Designing a nanobody against a TnsA endonuclease N-terminal domain-containing protein

The target is a TnsA endonuclease N-terminal domain-containing protein from Endozoicomonadaceae.

Target sequence: MKRRKIGKSRSKRIYGFNSTKSEQHFRVESSLEFDACYHLEFHANISLFQAQPLGYEYKSFGKTAKYTPDFKAIDSHSGQESRLEVKSDKEAESRKFQEIFEHKKAAAEELNTPLDLLTESEIRKEPLLGNLKILYKYRTKSPMDHRHFDIIDLIGAQGPIQIKVLPQMIGLEKKHCYPLIYDLLARGVLIPTSPLEETALNSLSFVRVQS

Starting nanobody, numbered sequentially along the chain: EVQLVESGGGLVQPGGSLRLSCAASGRKSLITALAWFRQAPGQEREFVAGIEVKGGRTLYADSVRGRFTNSRDNSKNTLYLQMNSLRAEDTAVYYCAAKLYARYFSKAELRYSDYWGQGTLVTVSS

This is the structural model for those sequences.
Amino acid sequence: MKRRKIGKSRSKRIYGFNSTKSEQHFRVESSLEFDACYHLEFHANISLFQAQPLGYEYKSFGKTAKYTPDFKAIDSHSGQESRLEVKSDKEAESRKFQEIFEHKKAAAEELNTPLDLLTESEIRKEPLLGNLKILYKYRTKSPMDHRHFDIIDLIGAQGPIQIKVLPQMIGLEKKHCYPLIYDLLARGVLIPTSPLEETALNSLSFVRVQS
Amino acid sequence: EVQLVESGGGLVQPGGSLRLSCAASGRKSLITALAWFRQAPGQEREFVAGIEVKGGRTLYADSVRGRFTNSRDNSKNTLYLQMNSLRAEDTAVYYCAAKLYARYFSKAELRYSDYWGQGTLVTVSS
Repeated sequence: MKRRKIGKSRSKRIYGFNSTKSEQHFRVESSLEFDACYHLEFHANISLFQAQPLGYEYKSFGKTAKYTPDFKAIDSHSGQESRLEVKSDKEAESRKFQEIFEHKKAAAEELNTPLDLLTESEIRKEPLLGNLKILYKYRTKSPMDHRHFDIIDLIGAQGPIQIKVLPQMIGLEKKHCYPLIYDLLARGVLIPTSPLEETALNSLSFVRVQS
Repeated sequence: EVQLVESGGGLVQPGGSLRLSCAASGRKSLITALAWFRQAPGQEREFVAGIEVKGGRTLYADSVRGRFTNSRDNSKNTLYLQMNSLRAEDTAVYYCAAKLYARYFSKAELRYSDYWGQGTLVTVSS
């Protein structure tokens, strides 16, 4: 039962994110944290990430304080654990935040779990963020099947091909072919010829096999 | 914040060598690739060399392949560009760049690097 939700209190939105790489469903407390999940989901150097990990204590101006980072992440190569704080550009630039954040970083370093900052401008880059959301929609974990390999073989033999012509060349309906192509892009087996940062991903896009 | 500081630029004769360094400080856990770009006066910035943080895979512009070597020292958090057999057309300001979210490793994506240094001037002149 809520006692009060009066004027100075900010209403919190809860966002659910299904992480395929982490095999978990997360709840996060802001739309910016939600958008960050897409970057973490597709980050080549992250094998696993988790929202709201265990917190830790840090010293600030002679006092001990408690802090819970927004995420933890596991490096796919080394297994090194790190922690992430998500912040708006305005808040990240304030001197007060920066001073406190340095203390939080120092304590994280002592725990051998470095703390990094992820800012609004780093998260909300379009068309990149929108493209990652598209790739997430089609991403699967199931083993590739013969249709995936037929598409890979065709593109490998011919070089870059526009997505919209692939259904006819493969002999599949669009509704069956496009999800396979986008899944291959999400897996990194195919690569768009135009960077995801430059061009919105759609059926006019060209794809090639990543060498 | 990630800060990149280039050094090692200078004047060198054609055929000579220089080694550029890029010291990185700040947040490093999300960087997936590091690169060198260069810009001659009145020209657009052009890709020179890139290195993938994981696995060390490298890319080179055709104009520098075989002459330039891109490398990293993880213990010093430093990116290097060894430039050999320098030519007059290599004269430019050289920039270090770092990419946070490279989904794919390509020179086209490295143009959209998230952090850039201030540059170091290389002049190749007799």

All structures and binding outcomes here are computer predictions, not measurements.

1. The mutant Y101->R/S106->K/Y112->H, in the binder's CDR3, ranks far worse than the starting sequence, which remains the working design. Originally, Y101 lies against target H39, H43, L118 and E122, Y112 against target P195, E197 and E198, and S106 only grazes the target. The mutant cannot be placed reliably, so lost tyrosine packing is only a possible cause.

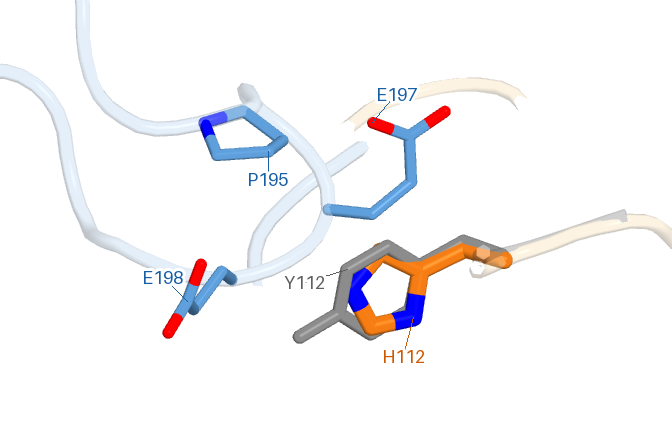
Y112->H is overlaid on the starting pose near target P195, E197 and E198, with the old side chain gray, the new one orange and target residues blue. In every panel, a dashed line is a polar contact in that particular model; the text follows the consensus of the predictions, so the two can differ.

2. A102->L in CDR3 is expected to hurt. Alanine brushes target A44, and the larger leucine merely brushes F42 as well. Binder R103 gains contacts with target L128 and E197 but loses its hydrogen bond to the A186 backbone, suggesting that the bulk displaces a neighbor.

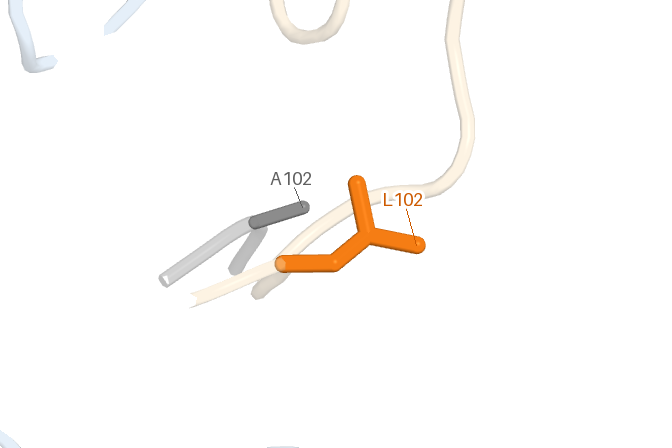
A102->L is shown with no target residue close enough to draw.

3. R27->N/Y101->V/R103->K/E109->Y ranks far worse. In the working design, R27 of CDR1 forms a salt bridge with target E122, R103 rests on target F42 and L196, and binder E109 on target P195. Asparagine lacks the charge for that bridge, and valine lacks Y101's reach, but with no dependable pose, blame cannot be assigned.

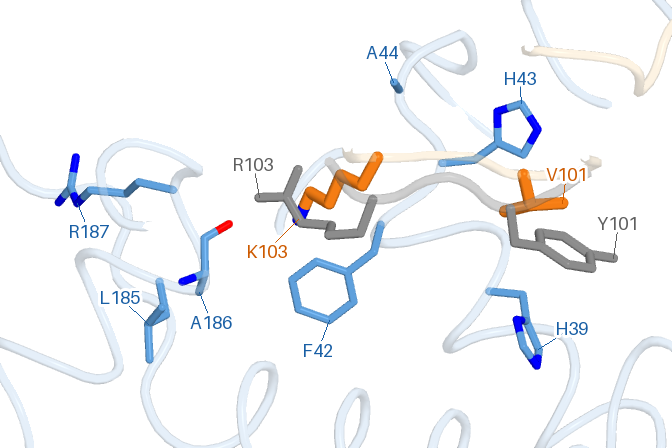
R103->K and Y101->V are overlaid on the working design's pose near target H39, F42, H43 and A186.

4. S106->K/E109->G/R111->S is expected to hurt badly. Serine cannot keep R111's salt bridge to target E198, and glycine has no side chain to lay against target P195. Either loss could matter, as could the new lysine, but the mutant's placement is too uncertain to tell.

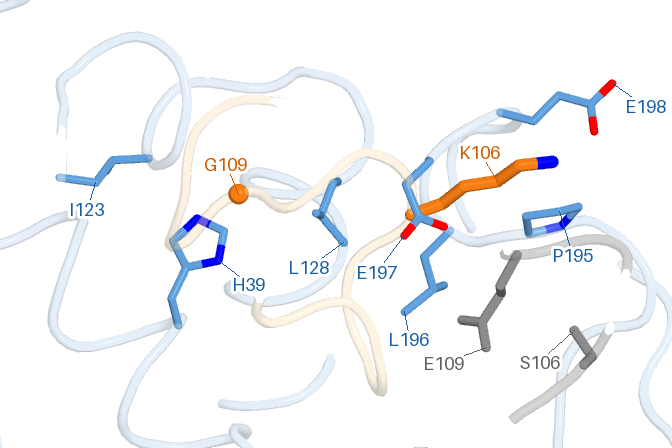
E109->G and S106->K are overlaid on the working design's pose near target P195, L196, E197 and E198.

5. A102->Y/R103->W/E109->G/Y112->H also ranks far worse. Two large rings enter where the binder meets target F42 and A44, while two side chains touching target P195 shrink. Crowding and lost packing are both plausible, though no trustworthy pose emerges.

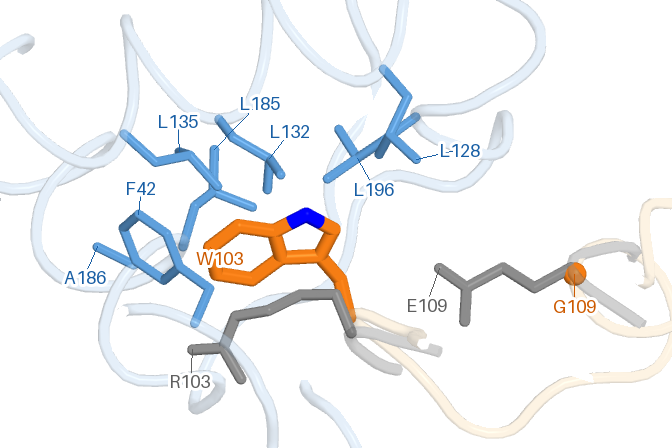
R103->W and E109->G are overlaid on the working design's pose near target F42, A186 and L196.

6. S29->I in CDR1 ranks far better and becomes the working design. Serine hydrogen-bonds to target D116 through both backbone and side chain. Isoleucine keeps the backbone bond and packs against target S82 and D116, so nonpolar bulk may suit these strands better than a hydroxyl. Binder Y104 also gains a backbone hydrogen bond to target Q210.

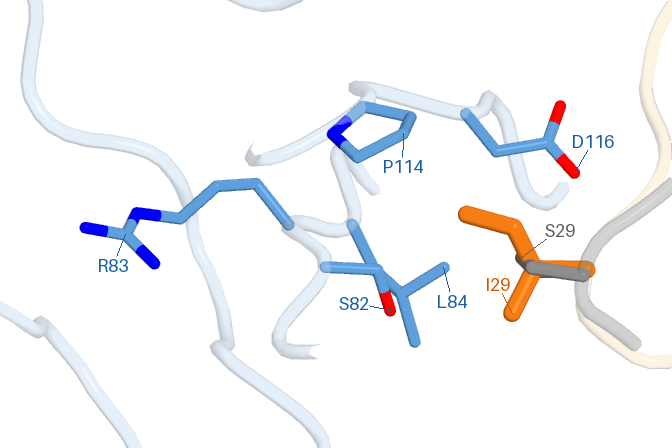
S29->I is shown with target S82, L84 and D116.

7. L30->I in CDR1 ranks worse. Leucine contacts target H43, I46, L84 and L118. Isoleucine keeps H43, including the backbone hydrogen bond, and L118, but loses I46 and L84. Branching nearer the backbone may fill this hydrophobic patch less well in the present CDR1 setting.

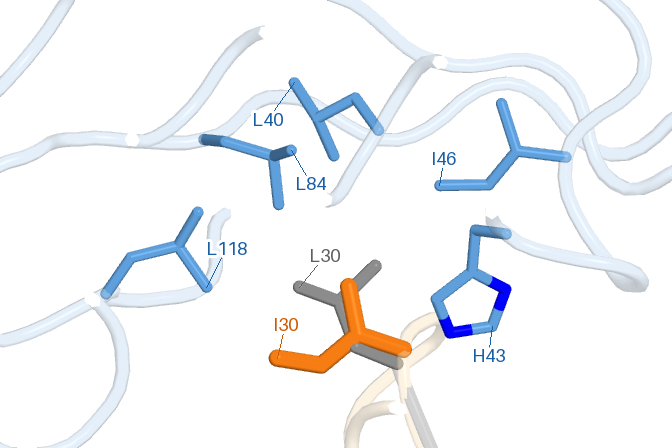
L30->I is shown with target H43, I46, L84 and L118.

8. With A102->G, the ranking hardly moves, and the edit is not kept. Alanine now has no consistent target contact, and glycine only skims target F42 and E197. Given the leucine result, this position seems to tolerate losing bulk better than gaining it.

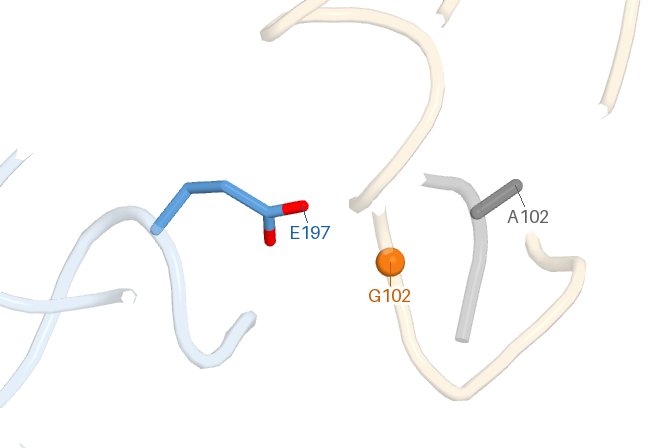
A102->G is shown with target E197.

9. R27->K/K28->R/K54->S/Y101->F is expected to help, and all four edits enter the working design. R27 has by now shifted to target E109 and P114, leaving K28 to bond with target E122 and the L117 backbone. K27 takes over those bonds, while R28 just touches target D116. In CDR2, S54 exchanges lysine's hydrogen bond to target A44 for packing and a backbone bond with N45. F101 retains target H39 and H43, trading L128 for L118 and E122, so the hydroxyl appears dispensable. No edit can be credited alone.

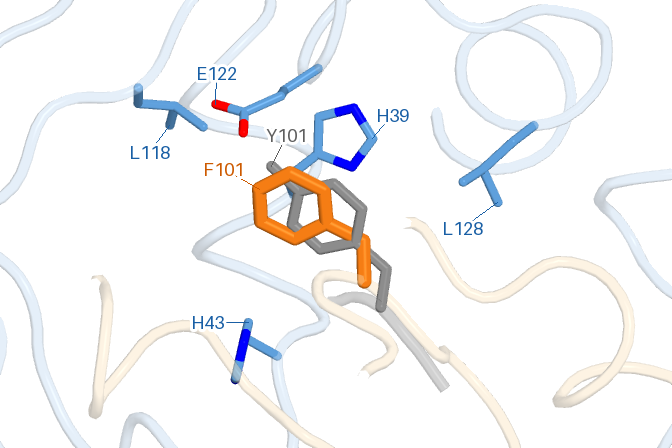
Y101->F is shown with target H39, H43, L118, E122 and L128.

10. I29->S/T32->F/F101->L/R103->V ranks about level and is set aside. S29 swaps packing around target I46, A73 and S82 for hydrogen bonds to D116. In CDR1, F32 extends threonine's contact with target H43 to A44 and N45. L101 keeps target H39 and L118, and V103 keeps F42 and L196 without bonding to A186. Since I29 helped earlier, gains may be masking losses.

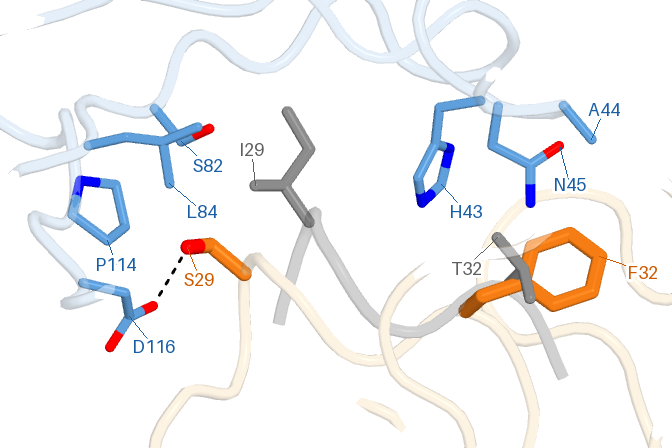
I29->S and T32->F are shown with target H43, A44, N45, S82 and D116.

11. E109->R ranks worse. The binder's glutamate packs on target P195 close to the like-charged E197, so reversing the charge might seem attractive. Yet arginine hydrogen-bonds to the target P192 backbone and forms no salt bridge. The P195 contact disappears, as does binder R103's contact with target L196, and this packing may matter more than the repulsion.

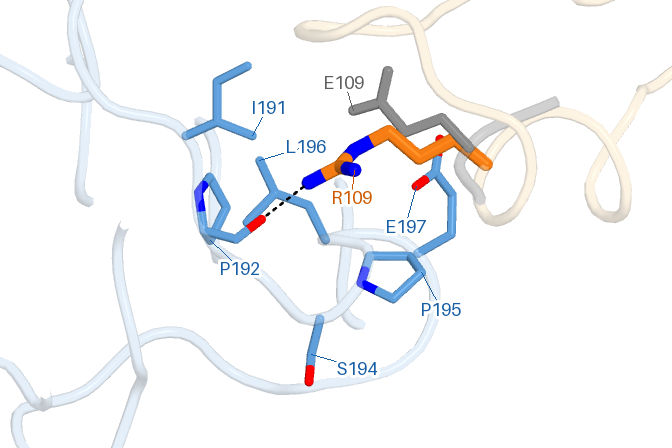
E109->R is shown with target P192, P195, L196 and E197.

12. I29->L leaves predicted binding essentially unchanged, so isoleucine stays. Leucine retains target I46 and D75, gives up A73, I74 and S82, and gains packing and a backbone bond with N45, which binder S54 loses. The site appears to accept either hydrophobic shape.

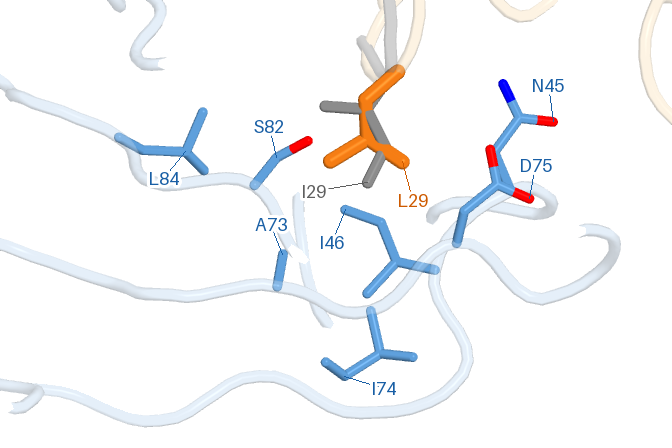
I29->L is shown with target N45, I46, A73, D75 and S82.

13. I31->V/S54->D/A108->P ranks about the same and is not adopted. V31 preserves a bond to target N45 that needs only the binder's backbone, and P108 lies on target P195 as alanine does. D54 loses serine's hold on N45 and only brushes that loop, at no evident net cost.

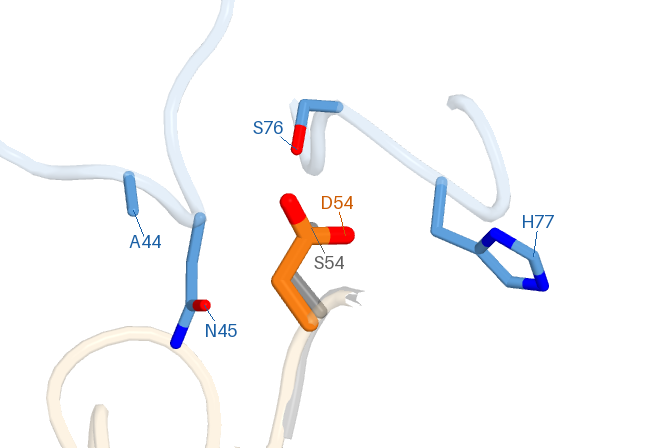
S54->D is shown with target A44, N45, S76 and H77.

14. R28->Q/T32->P/F101->A/D114->E is expected to hurt greatly. R28 has little contact to lose, but alanine removes the ring lying against target H39 and H43. Proline could distort CDR1 beside H43, and glutamate could shift D114's salt bridge to target K125. Without a reliable pose, these remain conjectures.

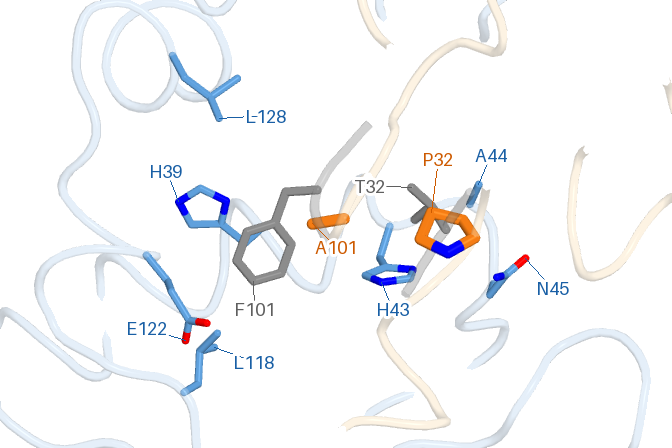
F101->A and T32->P are shown with target H39, H43, N45, L118 and E122.

15. L30->I/T32->A/G55->D ranks better and becomes the working design. I30 trades leucine's packing on target L84 for H43 and L118, and both it and binder I29 gain backbone bonds to target D116. A32 only grazes target H43 and N45, and position 55 in CDR2 has no lasting contact before or after. L30->I hurt in mutant 7, so either its effect depends on its neighbors or the other edits outweigh it.

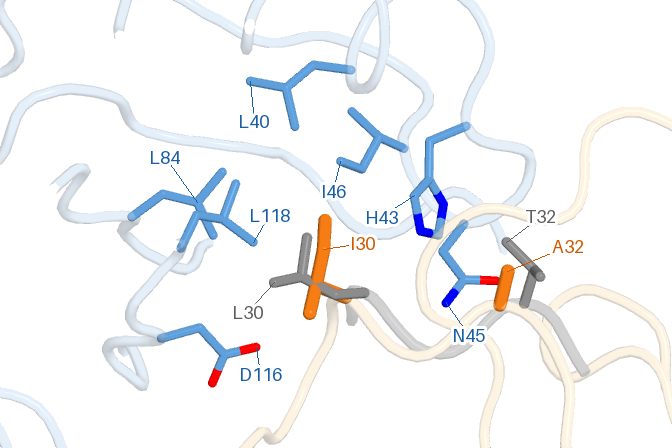
L30->I and T32->A are shown with target H43, N45, L84, D116 and L118.

16. L100->H in CDR3 ranks far worse. Histidine keeps the backbone hydrogen bond to target H43 but loses leucine's packing on target E122, and binder I30 loses its own bond to H43. The polar ring probably fits poorly here, unsettling both loops.

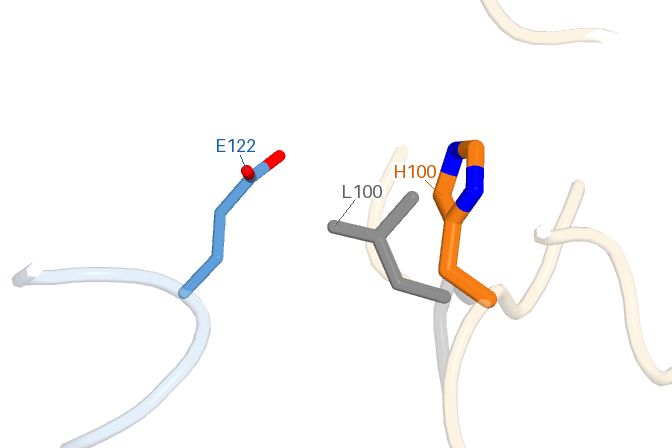
L100->H is shown with target E122.

The best design is mutant 15, which ranks far better than the start and has a confidently predicted interface. It carries R27->K/K28->R/S29->I/L30->I/T32->A/K54->S/G55->D/Y101->F.

Final sequence: EVQLVESGGGLVQPGGSLRLSCAASGKRIIIAALAWFRQAPGQEREFVAGIEVSDGRTLYADSVRGRFTNSRDNSKNTLYLQMNSLRAEDTAVYYCAAKLFARYFSKAELRYSDYWGQGTLVTVSS

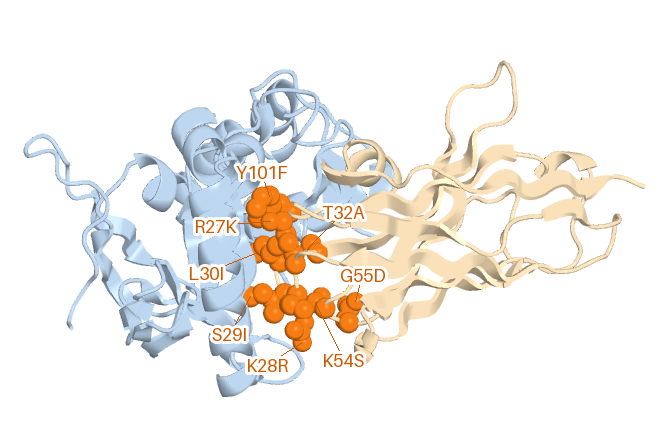
The final complex shows the target in pale blue and the binder in pale orange, with side chains changed from the start as orange spheres.

The predictions favor a CDR1 whose backbone bonds to target H43, N45 and D116, with a positive side chain at binder position 27 facing target E122. They favor isoleucine or leucine at 29, and a similar side chain at 30, where the better shape may depend on context. In CDR3, they favor leucine at 100, a ring or sizable hydrophobe at 101 against target H39, a small residue at 102, and a side chain at 103 that covers target F42 and L196.

Binder Y104 and Y112 pack along the target's 191–198 stretch, while K99 and D114 pair with target E197 and K125, although none is tested alone. The edits to avoid are histidine at 100, leucine at 102 and arginine at 109. Changing several CDR3 residues at once also looks risky, especially when this strips large side chains from the interface.